Designing a nanobody against crystal protein ET79

The target is crystal protein ET79, from Bacteroidota.

Target sequence, possibly one domain of the protein: MARSVKMTVNNNTGKVLKLRPQEPVHGKFTSGPPATIEASGSWTCTTRTGGSYGPEGTVTYETDGGNTTVEFYYNHPVGSGASSYRVSANPSDSMGYEIKGSFKGHDQNITFELYPIS

Starting nanobody, numbered sequentially along its chain: QVQLVESGGGLVQAGGSLRLSCAASGRTSSILLMGWFRQAPGKERESVAAIFVKRGRAHYADSVKGRFTISRDNSKNTVYLQMNSLKPEDTAVYYCAANLGLSLFSPEQYDYWGQGTQVTVSS

Every structure and binding outcome here is predicted by computation, not measured.

Step 1. Binder Leu32 in CDR1 has no steady target contact. Arg57 in CDR2 lies against target Pro116, Ile117 and Ser118, hydrogen bonding to the Ser118 backbone. What is the binding outcome of Leu32 to Lys with Arg57 to Lys? Prediction: an improvement. Lys32 grazes target Ser92, and Lys57 keeps the packing without the hydrogen bond, while binder Arg55 loses target Ile117. These contacts do not explain the gain. Both substitutions carry forward.

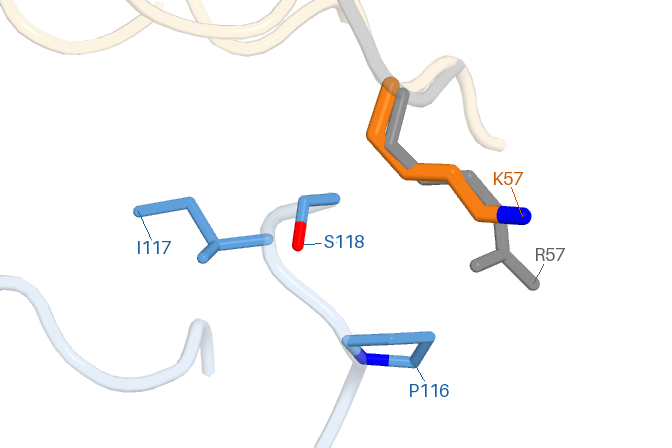
Arg57 to Lys beside target Pro116, Ile117 and Ser118, with the old side chain gray, the new one orange and target residues blue. The close-ups each come from a single predicted structure, whose polar contacts are dashed; the text counts only contacts that most of the models share.

Step 2. Binder His59 in CDR2 touches target Tyr115 and Pro116 and hydrogen bonds to the Pro116 backbone. Phe105 in CDR3 rests on target Glu98 and Tyr115, its backbone bonded to Glu98. Do His59 to Ser and Phe105 to Met make the binder less effective? Prediction: yes, far less effective. No reliable bound arrangement emerges, perhaps because both rings that cover target Tyr115 are gone.

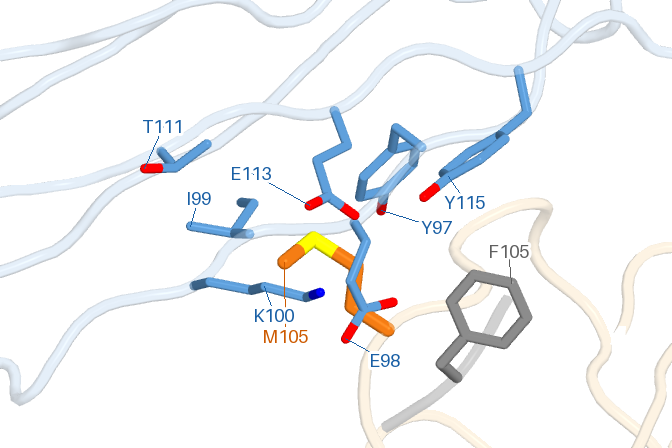
Phe105 to Met, overlaid on the earlier pose, near target Glu98 and Tyr115.

Step 3. Binder Ser103 in CDR3 touches target Tyr97 and hydrogen bonds to Glu98, which Phe105 also contacts. Good or bad for binding: Ser103 to Ile with Phe105 to Leu? Prediction: very bad. The complex cannot be modelled with confidence. Leucine is hydrophobic but may be a poor stand-in for a flat ring, though Ile103 could also be responsible.

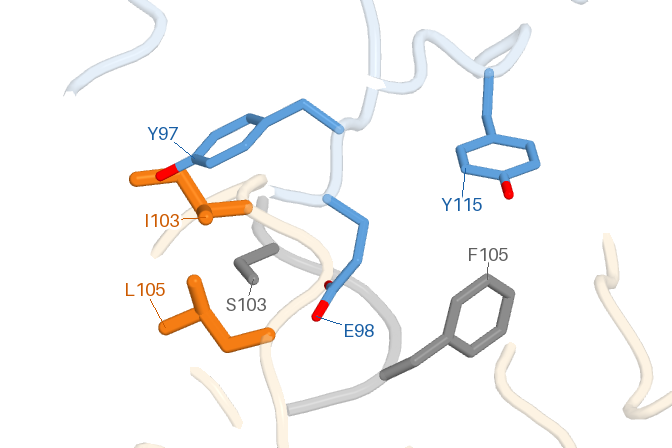
Ser103 to Ile and Phe105 to Leu, overlaid on the earlier pose, with target Tyr97, Glu98 and Tyr115.

Step 4. The same binder pair, lying across target Tyr97, Glu98 and Tyr115, now receives polar replacements. Is Ser103 to Asn with Phe105 to His enhancing, neutral or detrimental for affinity? Prediction: strongly detrimental. The binder's placement is again uncertain. Histidine keeps a ring, but a smaller, more polar one that may cover the target less well.

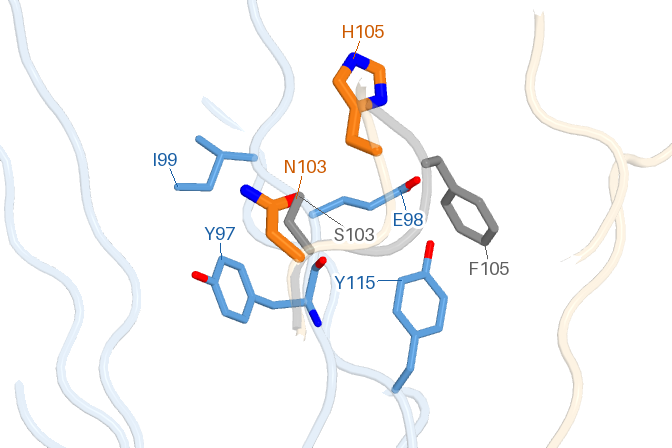
Ser103 to Asn and Phe105 to His near target Tyr97, Glu98, Ile99 and Tyr115.

Step 5. Binder Phe52 in CDR2 sits on target Gly96 and Ile117. Leu102 in CDR3 touches target Asp93 and Tyr97, pairing backbone to backbone with Tyr97. Suppose Phe52 to Tyr and Leu102 to Phe are introduced. Does binding drop? Prediction: yes, steeply. Tyr52 adds a hydrogen bond to the target Gly96 backbone, and Phe102 also reaches target Ser92 and Ile117. However, binder Leu104 loses its packing on target Tyr97 and its backbone bond to Glu98. The added bulk may crowd the loop.

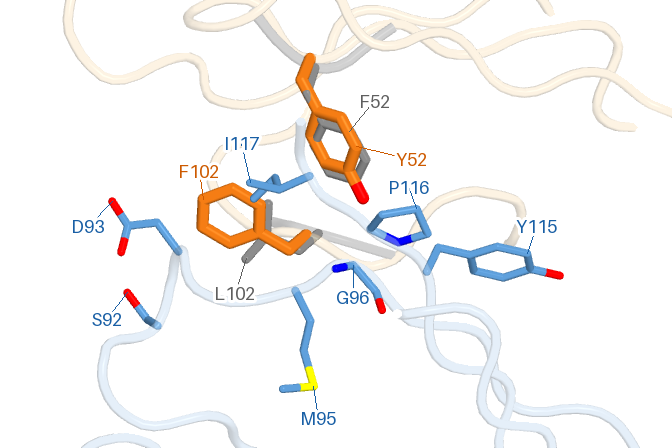
Phe52 to Tyr and Leu102 to Phe among target Ser92, Asp93, Gly96 and Ile117.

Step 6. In the best design so far, binder Leu104 touches target Gly96, Tyr97 and Tyr115. Its backbone bonds to Tyr97 and, like that of binder Phe105, to Glu98. What comes of Leu104 to Gly with Phe105 to Pro? Prediction: a large reduction in binding, with no dependable model of the complex. Glycine has no side chain to pack and proline no backbone NH to donate, so the loop probably loses its hold on the target strand.

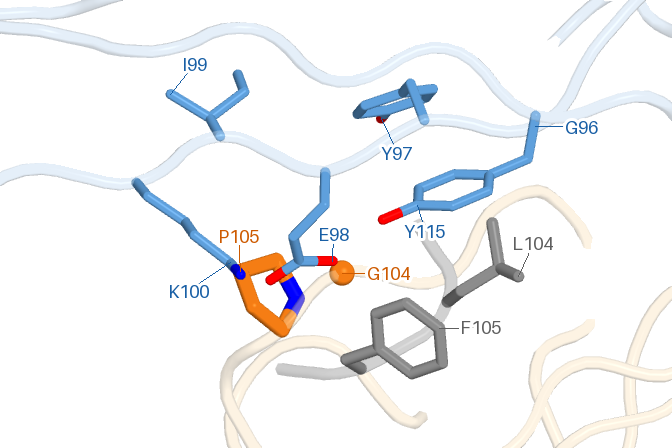
Leu104 to Gly and Phe105 to Pro, overlaid on the earlier pose, beside target Gly96, Tyr97, Glu98 and Tyr115.

Step 7. Binder Lys32 brushes target Ser92, and Lys57 lies along target Pro116 to Ser118. Do Lys32 to Leu and Lys57 to Leu weaken binding? Prediction: yes, greatly. Leu32 has no steady contact, while Leu57 touches the same residues as the lysine did. Packing hardly changes, so the lost positive charges may matter, particularly near the target chain's terminal carboxylate at Ser118.

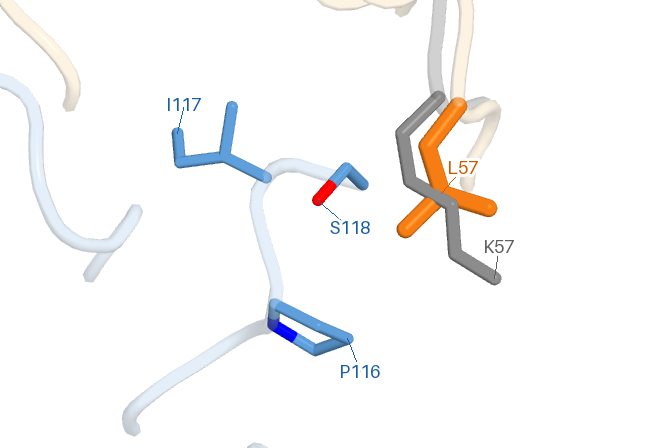
Lys57 to Leu beside target Pro116, Ile117 and Ser118.

Step 8. Binder His59 meets target Tyr115 and Pro116, and Ser103 meets target Tyr97 and Glu98. Good or bad for binding: His59 to Ser with Ser103 to Asp? Prediction: very bad. No convincing complex is found. Serine is probably too short to replace histidine's contacts, and aspartate could repel target Glu98.

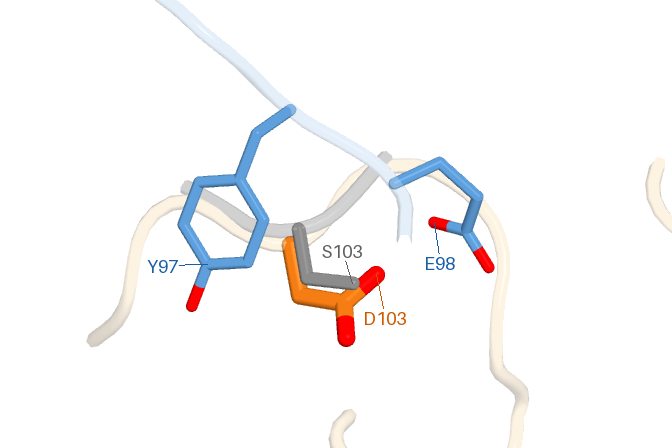
Ser103 to Asp, overlaid on the earlier pose, next to target Tyr97 and Glu98.

Step 9. Binder Lys57 rests on the target's chain end, and Ser106 in CDR3 hydrogen bonds to target Glu98 through both backbone and side chain. How would you classify Lys57 to Phe with Ser106 to Arg: enhancing, neutral or detrimental? Prediction: strongly detrimental to affinity. Phe57 keeps the packing, and Arg106 keeps the backbone bond and forms a salt bridge with target Glu98, but binder Leu104 stops packing against target Tyr97. The bridge may not repay the loss of a compact serine or of the charge at 57.

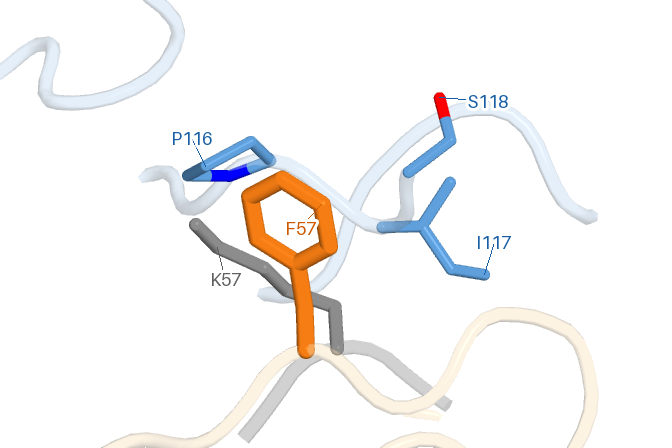
Lys57 to Phe against target Pro116, Ile117 and Ser118.

Step 10. Binder Leu102 and Leu104 both pair with the target Tyr97 backbone, with side chains toward target Asp93 and Tyr115 respectively. With Leu102 to Asn and Leu104 to Val, is binding expected to fall? Prediction: yes, it falls. The pairing survives, Asn102 hydrogen bonds to the backbones of target Ser92 and Met95, and binder Lys32 bonds to Ser92. Yet packing is lost on target Asp93 at position 102 and on Tyr97 at 104, which may outweigh the new bonds.

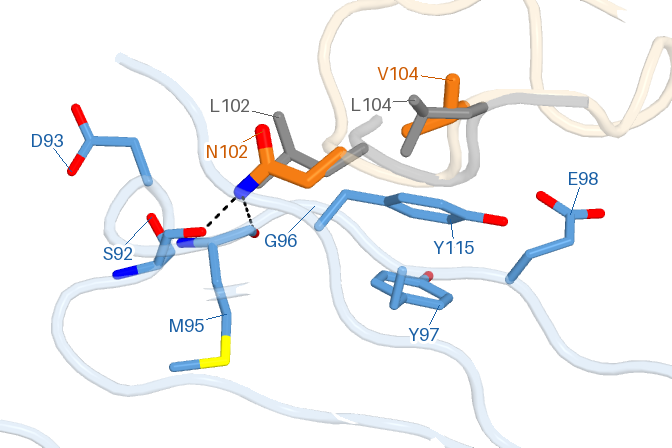
Leu102 to Asn and Leu104 to Val with target Ser92, Met95, Tyr97 and Tyr115.

Step 11. Binder Arg55 in CDR2 touches target Ser118, and Leu102 touches target Asp93 and Tyr97. What is the binding outcome of Arg55 to Ile with Leu102 to Tyr? Prediction: a reduction. Ile55 still meets Ser118. Tyr102 gains target Ser92 and Ile117 but stops packing on Tyr97, and binder Leu104 loses its bond to target Glu98. A ring may fit poorly at 102, or the missing charge at 55 may count.

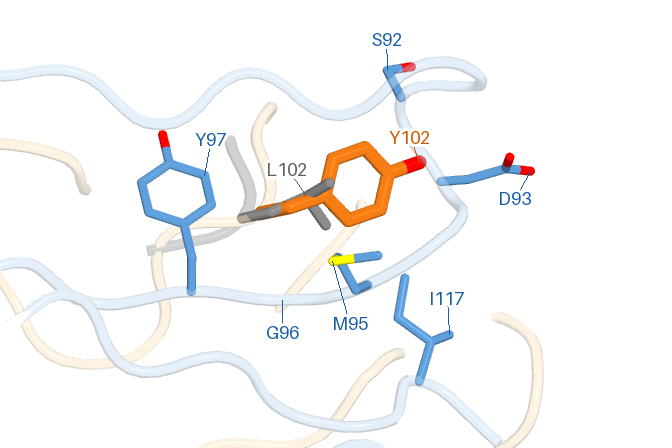
Leu102 to Tyr among target Ser92, Asp93, Tyr97 and Ile117.

Step 12. Binder Lys32 only skims target Ser92, while Phe52 covers target Gly96 and Ile117. Do Lys32 to Leu and Phe52 to Arg leave the binder less effective? Prediction: yes, much less. The binder shifts: Leu32 meets target Ser92 and Asp93, Arg52 bonds to the target Ser118 backbone, and binder Gln109 reaches target Tyr85 and Arg86. Binder Lys57 leaves target Pro116 and Ile117, and Arg55 leaves Ser118. The phenyl ring may have been holding CDR2 in place.

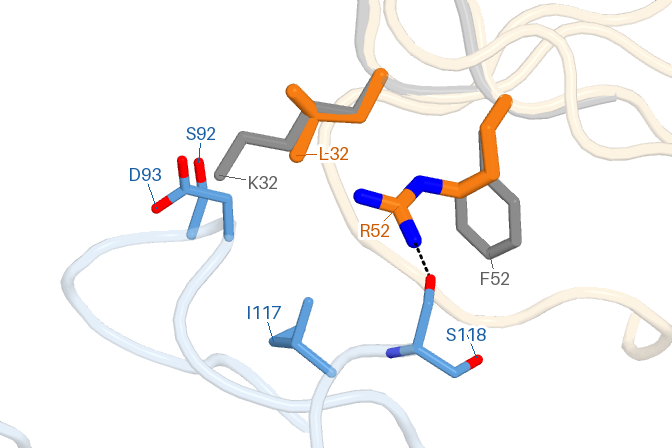
Lys32 to Leu and Phe52 to Arg, with the old binder overlaid on the new pose, near target Ser92, Asp93, Ile117 and Ser118.

Step 13. Binder Lys57 spans target Pro116 to Ser118, and Ser103 contacts target Tyr97 and Glu98. Good or bad for binding: Lys57 to Gln with Ser103 to Tyr? Prediction: bad. Tyr103 packs against target Tyr97 and Ile99 and bonds to the Val87 backbone, but binder positions 103 and 104 both lose their bonds to target Glu98. Gln57 gives up target Pro116 and the positive charge, which could mask any benefit from the ring.

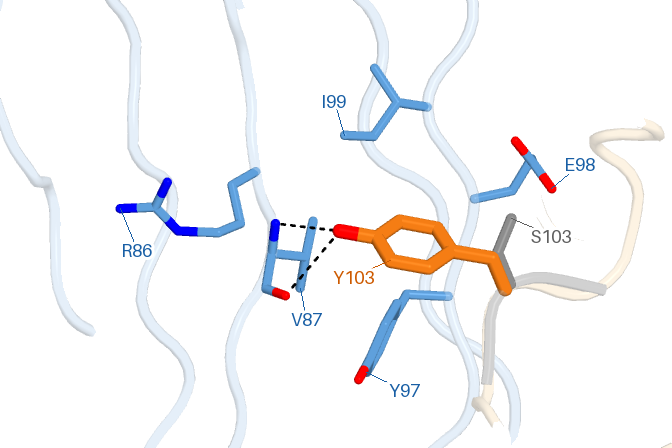
Ser103 to Tyr with target Val87, Tyr97, Glu98 and Ile99.

Step 14. Binder Leu102 and Ser103 both lean on target Tyr97, with Leu102 also at target Asp93 and Ser103 bonded to Glu98. Is Leu102 to Met with Ser103 to Phe enhancing, neutral or detrimental for affinity? Prediction: enhancing. Met102 preserves leucine's contacts, and Phe103 spreads over target Val87, Tyr97, Glu98 and Ile99. That largely hydrophobic packing plausibly outweighs the bonds to Glu98 lost at binder positions 103 and 104, though neither substitution is tested alone. Both join the best design so far.

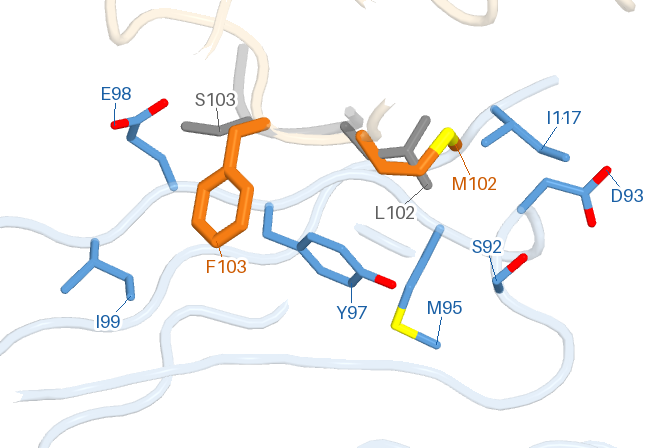
Leu102 to Met and Ser103 to Phe beside target Asp93, Tyr97, Glu98 and Ile99.

Step 15. Binder Phe52 still covers target Gly96 and Ile117, and Ser106 bonds to target Glu98. Assume Phe52 to Gly and Ser106 to Asp are introduced. Does binding drop? Prediction: yes, sharply. The binder finds no well-defined position on the target. Glycine probably leaves a hollow, and aspartate would set one negative charge against another.

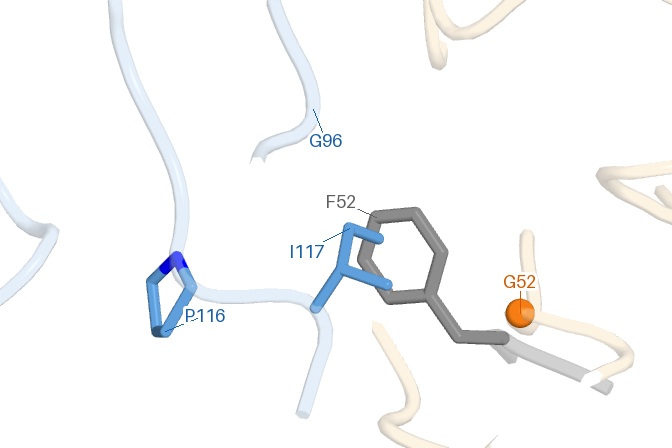
Phe52 to Gly near target Gly96, Pro116 and Ile117.

Step 16. Binder Arg55 touches target Ser118, while His59 touches target Tyr115 and Pro116 and bonds to the latter's backbone. What happens to binding with Arg55 to Pro and His59 to Arg? Prediction: a large reduction. Pro55 meets target Ile117 and Ser118, and binder Met102 gains target Gly96, but Arg59 retains only Tyr115. Binder Lys54 also loses its salt bridge to target Asp93, perhaps because proline reshapes CDR2.

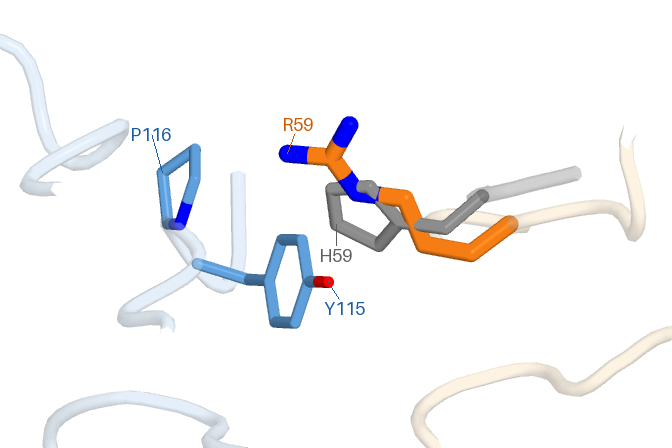
His59 to Arg beside target Tyr115 and Pro116.

Step 17. Binder Gln109 and Asp111 in CDR3 make no steady target contact in the best design so far. Do Gln109 to Arg and Asp111 to Gln make the binder less effective? Prediction: no, more effective. Arg109 just brushes target Ile99 and Gln111 stays clear, so contacts explain little. A more positive loop may suit the acidic target Asp93 and Glu98. Both substitutions are kept.

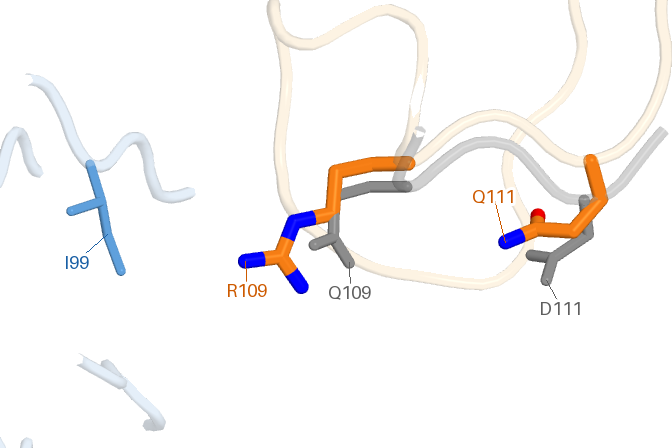
Gln109 to Arg and Asp111 to Gln, with target Ile99.

The best design overall carries Lys32, Lys57, Met102, Phe103, Arg109 and Gln111. Its interface is modelled with confidence, and it is predicted to bind far better than the starting nanobody.

Final sequence: QVQLVESGGGLVQAGGSLRLSCAASGRTSSIKLMGWFRQAPGKERESVAAIFVKRGKAHYADSVKGRFTISRDNSKNTVYLQMNSLKPEDTAVYYCAANLGMFLFSPERYQYWGQGTQVTVSS

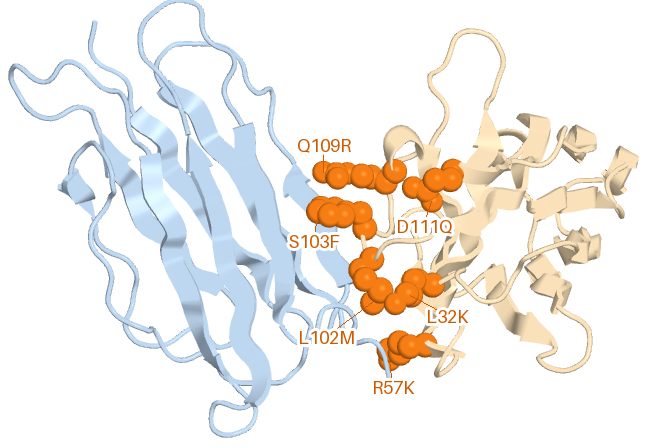
The whole final complex, with the target pale blue, the binder pale orange and side chains that differ from the start as orange spheres.

What does this target want from a binder? The predictions favor a CDR3 that runs along the target strand from Gly96 to Ile99, with the backbones of binder positions 102 and 104 paired to target Tyr97 and those of 105 and 106 bonded to Glu98. They favor a flexible hydrophobic side chain such as methionine at 102, leucine at 104, phenylalanine at 103 and 105, and a small serine at 106.

In CDR2, the predictions favor Phe52 over target Gly96 and Ile117, His59 at target Tyr115 and Pro116, and positive residues: Lys54 at target Asp93, and Arg55 and Lys57 by the target's chain end. Lysine at binder position 32, arginine at 109 and glutamine at 111 accompany predicted gains despite little contact.

Substitutions come in pairs throughout, so each single preference is an inference. With that caution, the predictions argue against rings at binder position 102, acids facing target Glu98, glycine or proline in the contact loops, an uncharged 57, and replacing Phe52, His59 or Phe105. An extra hydrogen bond or salt bridge is no assurance of better predicted binding.